Scientist: The target is the EthD domain-containing protein from Botryosphaeriaceae.
Target sequence: MASQSIQTTEKVLKVQILHYRNPHMSEEEYYDYWSKHHARMAAPWLARNGVLKYAIYHTPKEYRDMLAPMAQQAGWKIHEHDGSVELWVRSLDDLTRATKDPDYIANIHPDEPNFLDKTRTEIIIGWEEVRVKDGKVV
Starting binder: GRRRRRPLTEEEMERNRREVREMLRRFAAAKDPAEKLAILRAFFEEHPDPFPTFAAYMRNEKNAERYVRFLSGNPDEEDAIYFLLYGLAI

Predicted starting complex, target first:
Amino acid sequence: MASQSIQTTEKVLKVQILHYRNPHMSEEEYYDYWSKHHARMAAPWLARNGVLKYAIYHTPKEYRDMLAPMAQQAGWKIHEHDGSVELWVRSLDDLTRATKDPDYIANIHPDEPNFLDKTRTEIIIGWEEVRVKDGKVV
Amino acid sequence: GRRRRRPLTEEEMERNRREVREMLRRFAAAKDPAEKLAILRAFFEEHPDPFPTFAAYMRNEKNAERYVRFLSGNPDEEDAIYFLLYGLAI
Repeated sequence: MASQSIQTTEKVLKVQILHYRNPHMSEEEYYDYWSKHHARMAAPWLARNGVLKYAIYHTPKEYRDMLAPMAQQAGWKIHEHDGSVELWVRSLDDLTRATKDPDYIANIHPDEPNFLDKTRTEIIIGWEEVRVKDGKVV
Repeated sequence: GRRRRRPLTEEEMERNRREVREMLRRFAAAKDPAEKLAILRAFFEEHPDPFPTFAAYMRNEKNAERYVRFLSGNPDEEDAIYFLLYGLAI
């Protein structure tokens, strides 16, 4: 990570970490735990380590079911993960540094199995090009 | 053991931070990699339940040496990439 730098004036890295919930939790328990507890702990840690934006993205079965008839007709795949972490960073070095933070070691990482099935985690890395903002072409 | 389901209290979180900071201070003060490794392993042997991922990682000798280098500020790309991928769930 330390050997790579990305131009940061208008481009940032977007990192998505796709999550499946702990198999012993309902969707409601999982989203509640994540929103009210884990993300509340994680936000100060990420902000301290240079993360530009941190969002949690909930993808419940109800929302996937809304699209299922259309996806079947179109031949589209609907992903089945329960949610994702959405991070905007200037460099992956920020995330590397974050994993050395005592709070990550002590509290954030150990809490993950309480609501996640970490055997199914997937990751996507890319960048955004915004072409409409607040309802207007940019 | 069974994984704890309830959220940590703020008091519990601060205790955990304090313990990890103390361990990391001892780690930083140690003069060689073998001593650094011993400090990490002793810590995880004393605290196996809250750190099962770290405990499992540290049982592999090659992984343990990589983690010592990573925390010492001497990561190579392979060690940083492995720990990032293994540890990320955020």
Nothing here has been tested in an assay: the structures and every effect on binding are a model's predictions.
Step 1 is L8Y/E77Q. In the binder's N-terminal loop, L8 only grazes target residues H37 and N107. E77, on binder helix 5, has no steady contact with the target. What does the pair do?

Colleague: It is expected to reduce affinity sharply, so the starting design stays the running best. The model gives no trustworthy placement for the variant, so there are no new contacts to read. With two changes made together, the blame can't be assigned to either.

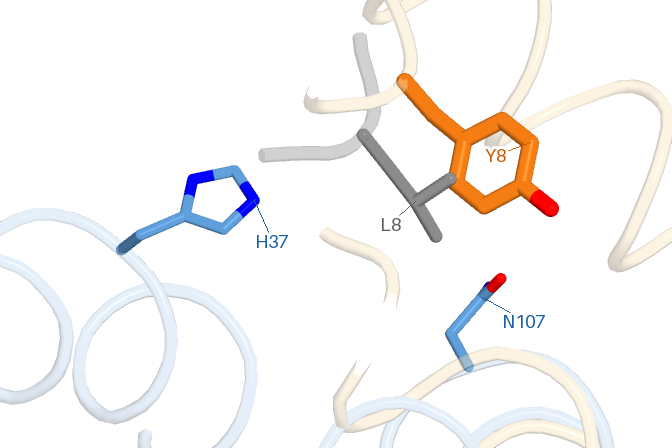
Close-up of L8Y laid onto the earlier design's pose, with the old side chain in gray, the new one in orange and target residues H37 and N107 in blue. These views use one predicted model apiece and draw its polar contacts as dashes; the text goes by what most predictions agree on, which may be fewer bonds.

Scientist: Step 2 is L8M alone, at the same loop position, where L8 makes only slight contact with target H37 and N107.

Colleague: Predicted affinity hardly moves, and the running best is unchanged. M8 now packs against target N107, while the binder's A89 loses its packing on target K118. Leucine and methionine are both hydrophobic and similar in size, which may be why little changes.

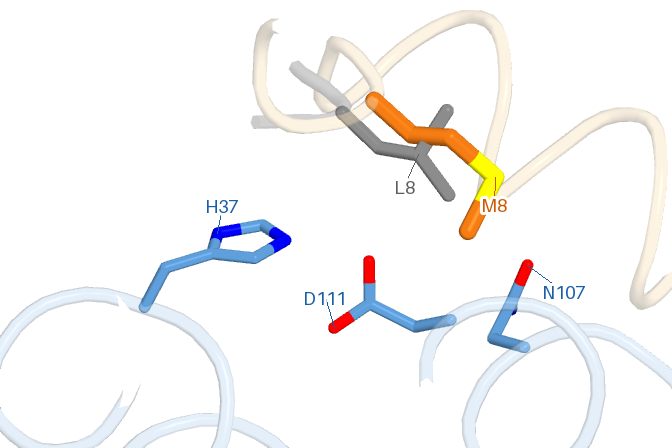
Close-up of L8M, with target residues H37, N107 and D111.

Scientist: Step 3 is R17K/F83A. On binder helix 1, R17 packs on target D103 and forms a salt bridge with it. F83, on helix 5, lightly touches target T99.

Colleague: This too is expected to leave affinity about where it was, and it isn't carried forward. K17 still packs on D103, though the salt bridge is no longer seen, and A83 has no steady target contact. Lysine keeps the positive charge beside an acidic residue, which probably helps the design tolerate the swap.

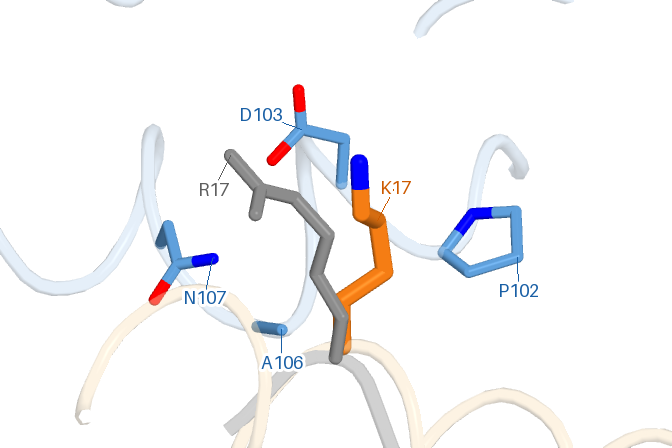
Close-up of R17K, with target residues P102, D103, A106 and N107.

Scientist: Step 4 is F54R. F54, on binder helix 3, packs against target I105 and H109.

Colleague: A large loss: the change is expected to reduce affinity greatly, and the running best stands. The variant has no reliable modelled pose. A likely reason is that arginine puts a charge where an aromatic ring had been resting against hydrophobic I105.

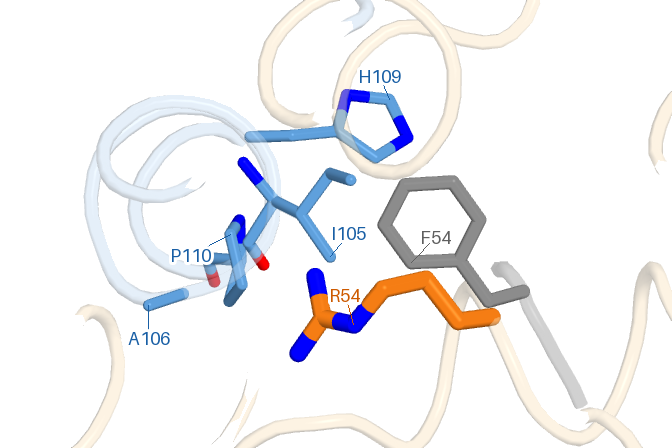
Close-up of F54R laid onto the earlier design's pose, with target residues I105, A106, H109 and P110.

Scientist: Step 5 is V20S. V20 lies on binder helix 1 and packs on three target residues: P102, I105 and A106.

Colleague: V20S is expected to reduce affinity, so V20 stays. The S20 side chain does hydrogen-bond to the backbone of target P102 and still packs on that residue, but its contacts with I105 and A106 are gone. Serine is smaller and more polar than valine, and the new hydrogen bond apparently doesn't make up for the lost hydrophobic packing.

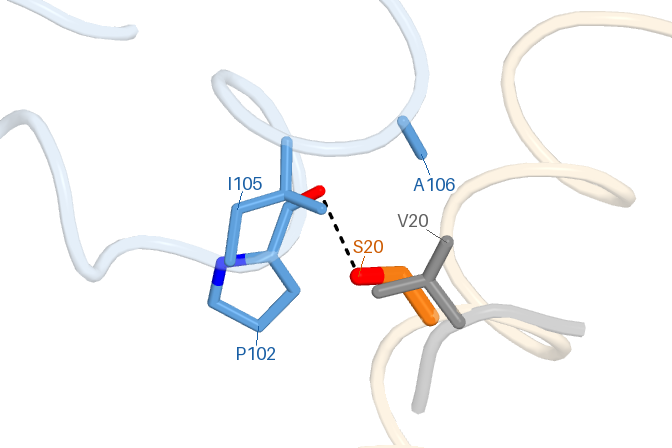
Close-up of V20S, with target residues P102, I105 and A106.

Scientist: Step 6 is R21Q/Y67F. R21, on binder helix 1, packs on target P102. Y67, on helix 4, makes a faint contact with target I105.

Colleague: The pair is expected to reduce affinity, and it is dropped. Q21 still packs on P102, while F67 has no steady contact with the target. Those small differences don't really explain the loss, and the two changes can't be told apart.

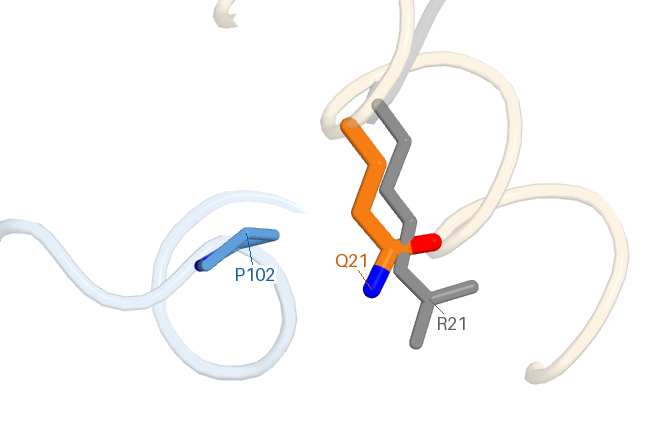
Close-up of R21Q, with target residue P102.

Scientist: Step 7 is P7L/E77A. P7, in the binder's N-terminal loop, packs on target Y33 and H37. E77 again starts with no steady target contact.

Colleague: Expect a severe drop in affinity; the starting design is still the running best. No dependable pose comes out of the model, so what L7 or A77 would touch is unknown. Proline is more rigid than leucine, and losing that rigidity in the loop may matter, but the paired change leaves this open.

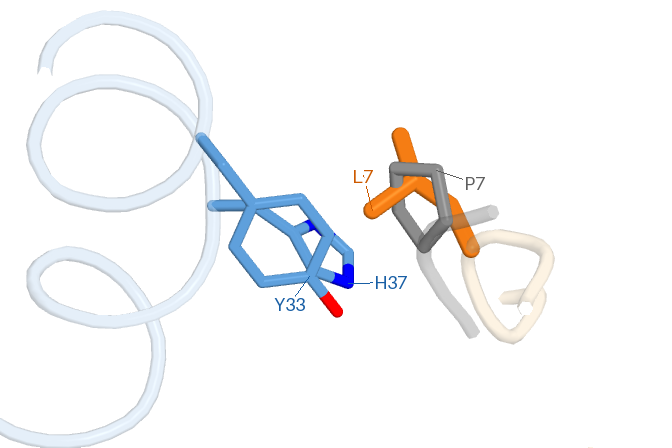
Close-up of P7L laid onto the earlier design's pose, with target residues Y33 and H37.

Scientist: Step 8 is T53E. T53, at the binder's helix 3, packs on target H109.

Colleague: This one is expected to enhance affinity, and it becomes the running best. E53 keeps the packing on H109, adds packing on target P113 and forms a salt bridge with target K118. There are costs: E53 sits near target E112, which is also negative, and the backbone hydrogen bond from the binder's G87 to H109 disappears. The attraction between E53 and K118 plausibly outweighs them.

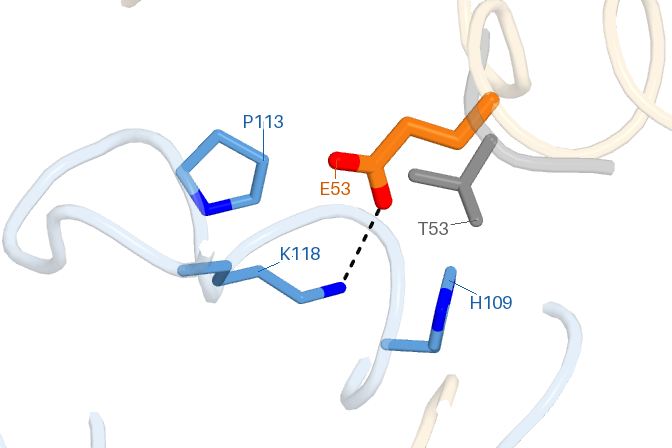
Close-up of T53E, with target residues H109, P113 and K118.

Scientist: So E53 is now in the design. Step 9 is F70Y/E77R. F70, on binder helix 4, packs on target T96 and K100, and its backbone hydrogen-bonds to K100. E77 still has no steady contact.

Colleague: Affinity is expected to fall, so the T53E design remains the running best. On paper Y70 gains: it keeps the packing and the backbone bond, and its side chain adds hydrogen bonds to T99 and to the backbone of T96. R77 touches nothing steadily. Elsewhere, the binder's L24 loses packing on target I105 and F51 loses packing on A106. Those losses may contribute, but the contacts don't settle the matter.

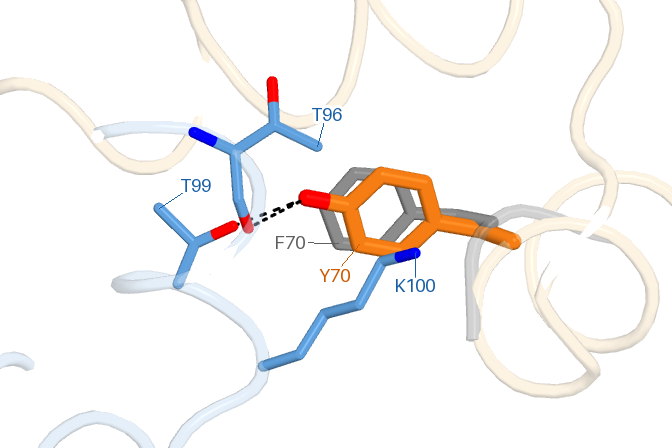
Close-up of F70Y, with target residues T96, T99 and K100.

Scientist: Step 10 is R17N, back at the helix 1 position where R17 packs on and salt-bridges target D103.

Colleague: It is expected to cut affinity heavily, and R17 is kept. There is no pose firm enough to show what N17 does. Asparagine is shorter and uncharged, so it can't form a salt bridge with D103. Set beside the tolerated R17K/F83A, this suggests that a positive charge matters here.

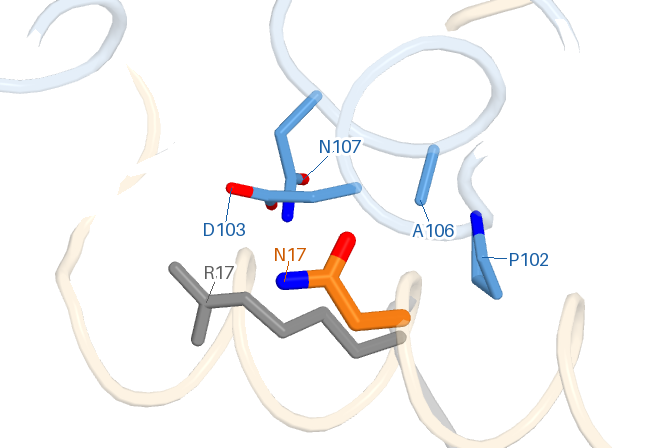
Close-up of R17N laid onto the earlier design's pose, with target residues P102, D103, A106 and N107.

Scientist: Step 11 is R2Q/P7A. R2, near the start of the binder's loop, lightly touches target H24 and P113. P7 packs on target Y33 and H37.

Colleague: The pair is expected to weaken binding drastically, and the running best doesn't change. A7 still packs on H37 but no longer on Y33, and Q2 has no steady contact. The binder's L24 and F54 also lose their packing on target I105. Alanine is smaller than proline and offers less surface to Y33, a plausible part of the loss, though R2Q changed at the same time.

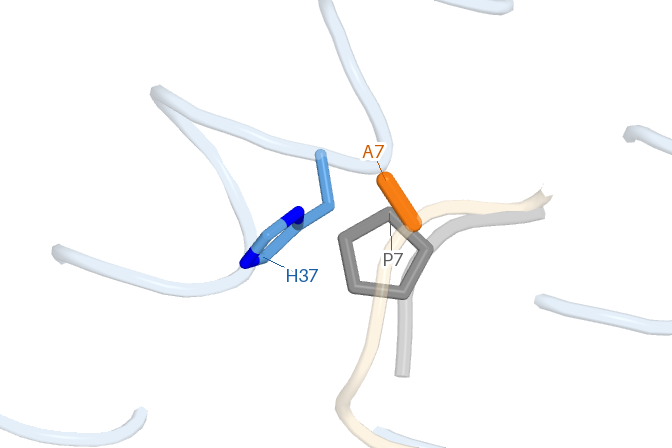
Close-up of P7A, with the old binder laid onto the new pose and target residue H37.

Scientist: Step 12 is L8F/F54M. L8 barely meets target H37 and N107, while F54 packs on target I105 and H109.

Colleague: Together they are expected to enhance affinity, so both join T53E in the running best. F8 packs on target P110, and M54 keeps the packing on H109 but not on I105. Other binder residues shift as well: N16's side chain hydrogen-bonds to the backbone of A106, R21 forms a salt bridge with D103, and E53 now packs on K118. L85 loses its packing on I123. An aromatic ring against a proline is a favorable pairing, which may help, but the credit belongs to the pair.

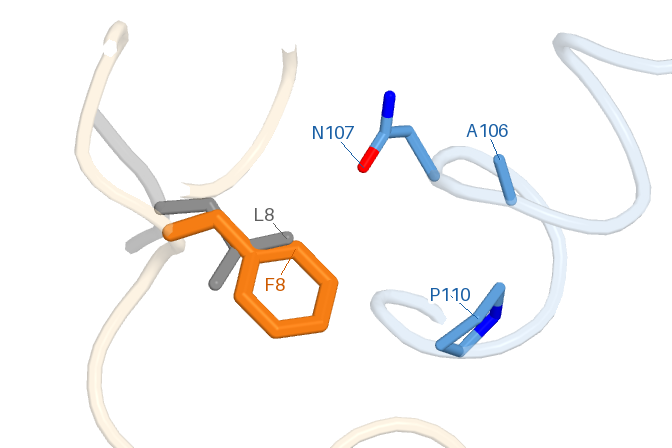
Close-up of L8F, with target residues A106, N107 and P110.

Scientist: Step 13 is L24T. L24, on binder helix 1, packs on target P102 and I105.

Colleague: L24T is expected to reduce affinity and goes no further. T24 keeps only a slight contact with P102 and none with I105. Threonine is smaller and more polar than leucine, so it likely fills this hydrophobic spot less well.

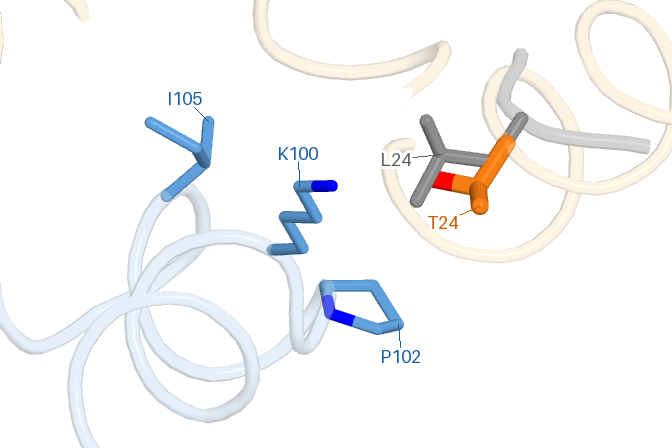
Close-up of L24T, with target residues K100, P102 and I105.

Scientist: Step 14 is E46K. E46 is on binder helix 2 and has no steady contact with the target.

Colleague: No real difference in affinity is expected, and the running best stays as it is. K46 doesn't reach the target either, which fits the flat result. The salt bridge between the binder's R21 and target D103 is absent from this model, without any clear penalty.

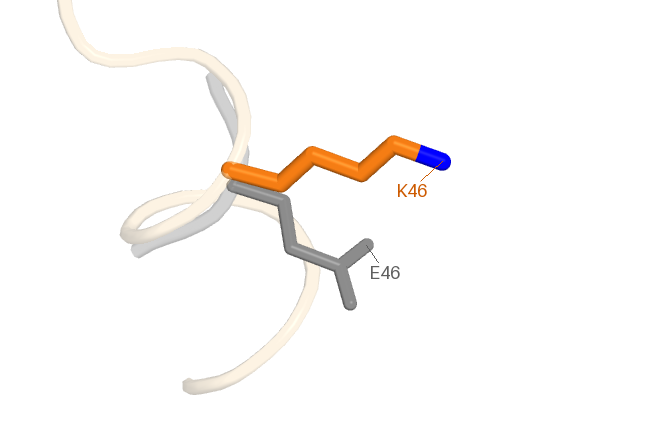
Close-up of E46K, with no target residue close enough to be drawn.

Scientist: Step 15 is M13Y/I90V. M13, on binder helix 1, packs on target M41 and N107, and its backbone hydrogen-bonds to N107. I90, at the binder's C-terminal end, packs on target I17, W45 and L46, with backbone hydrogen bonds to H38 and E112.

Colleague: The prediction is a steep loss of affinity, and neither change is kept. The modelled pose is too uncertain to interpret. Tyrosine is bulkier than methionine and valine is smaller than isoleucine, so either could disturb the packing, and nothing here separates them.

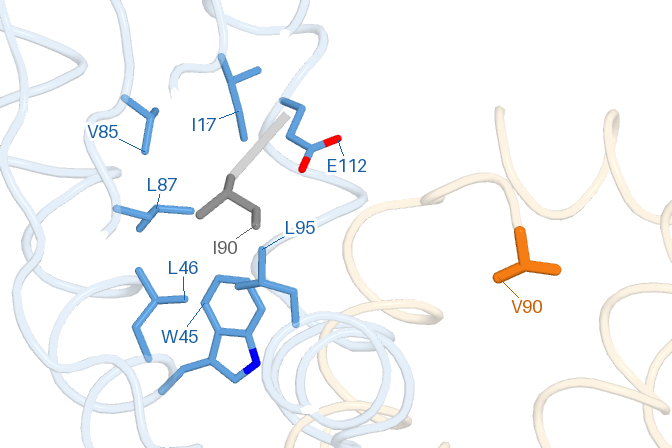
Close-up of I90V laid onto the earlier design's pose, with target residues I17, W45, L46, V85, L87, L95 and E112.

Scientist: Step 16 is R5M. In the running best, the side chain of R5, in the N-terminal loop, hydrogen-bonds to the backbone of target P110.

Colleague: Affinity is expected to stay level, so R5 remains. M5 loses that hydrogen bond and only brushes target N114. Meanwhile, the binder's F8 gains packing on N107, and I90's backbone hydrogen-bonds to Y54. Those gains may offset the loss.

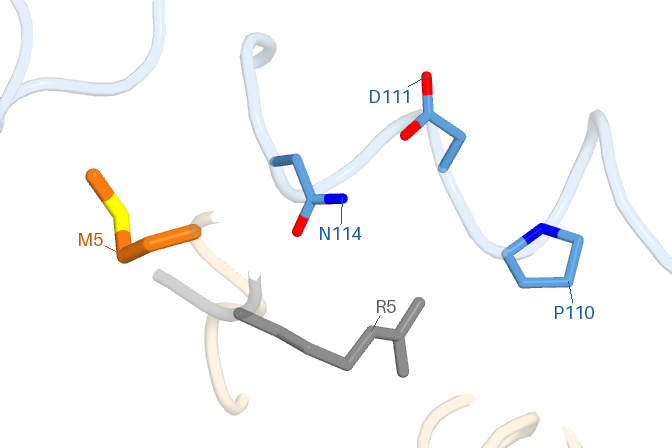
Close-up of R5M, with target residues P110, D111 and N114.

Scientist: Step 17 is R2Q by itself. R2 makes only a marginal contact with target H24.

Colleague: It is expected to be neutral, and it isn't adopted. Q2 has no steady contact, and the binder's E53 loses its packing on K118. Since R2Q alone costs little, P7A probably caused most of the damage in the earlier R2Q/P7A pair, although the rest of the design has changed since then.

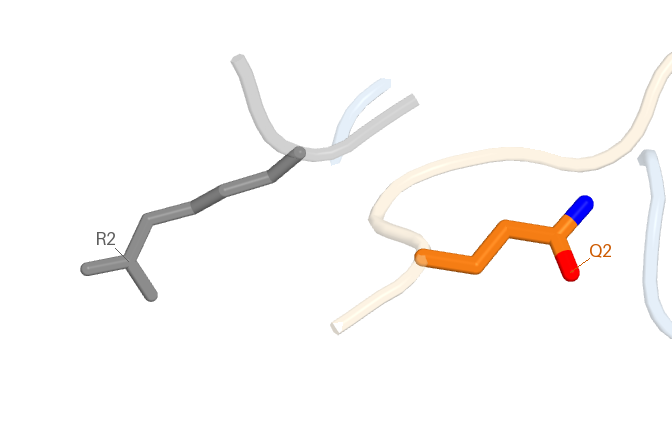
Close-up of R2Q, with the old binder laid onto the new pose and no target residue close enough to be drawn.

Scientist: Step 18 is F44A/E53Q. F44, on binder helix 2, just reaches target I105. E53 packs on target H109, P113 and K118 and salt-bridges K118, with E112's like charge nearby.

Colleague: Affinity is expected to drop a great deal, and the running best holds. The model offers no pose to rely on. Glutamine has no charge, so the salt bridge with K118 can't form, which may be part of the reason. F44A could matter just as much.

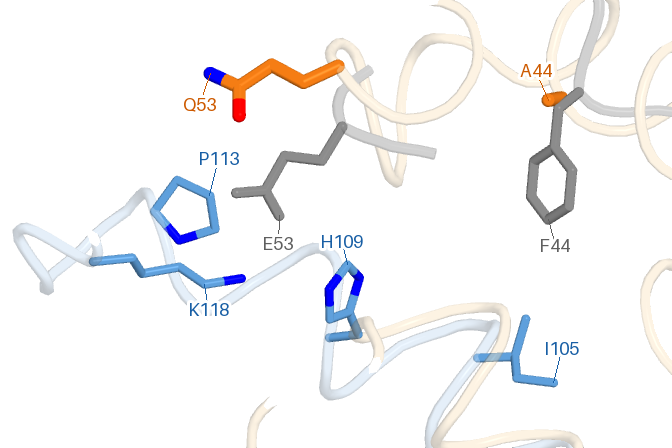
Close-up of E53Q and F44A laid onto the earlier design's pose, with target residues I105, H109, P113 and K118.

Scientist: Which design comes out on top, then?

Colleague: The starting design with T53E, L8F and F54M. Its affinity is expected to be far better than the starting design's.
Final binder: GRRRRRPFTEEEMERNRREVREMLRRFAAAKDPAEKLAILRAFFEEHPDPFPEMAAYMRNEKNAERYVRFLSGNPDEEDAIYFLLYGLAI

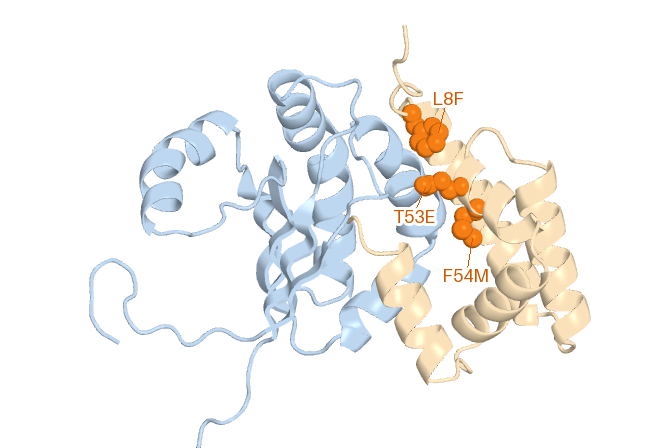
The whole final complex, with the target in pale blue, the binder in pale orange and the side chains that differ from the start as orange spheres.

Scientist: What does this target want from a binder?

Colleague: The predictions favor hydrophobic side chains on binder helix 1 facing target P102, I105 and A106. V20 and L24 fill that role, and a smaller, more polar residue at either one is expected to cost affinity. Beside them, position 17 needs a positive charge for target D103: lysine seems tolerable, asparagine does not.

At position 53, glutamate suits target K118 and is the clearest single gain. Losing its charge looks risky, though that was only modelled together with F44A. In the N-terminal loop, P7 is best left alone against Y33 and H37, since both replacements came with large predicted losses, each alongside a second change. Position 8 accepts methionine, and phenylalanine works there in combination with M54. At 54, next to H109, the predictions favor a hydrophobic residue and warn against arginine.

F70 and R21 are safer kept, though their replacements were only modelled in pairs. The same caution covers M13 and I90, which changed together. Positions 2, 5 and 46 look tolerant of the single changes modelled there, so they offer freedom but no predicted gain so far. E77 only ever changed alongside something else, so its role stays open.

The thing to avoid is trading hydrophobic packing for polarity: at V20, even a new hydrogen bond isn't expected to repay the loss.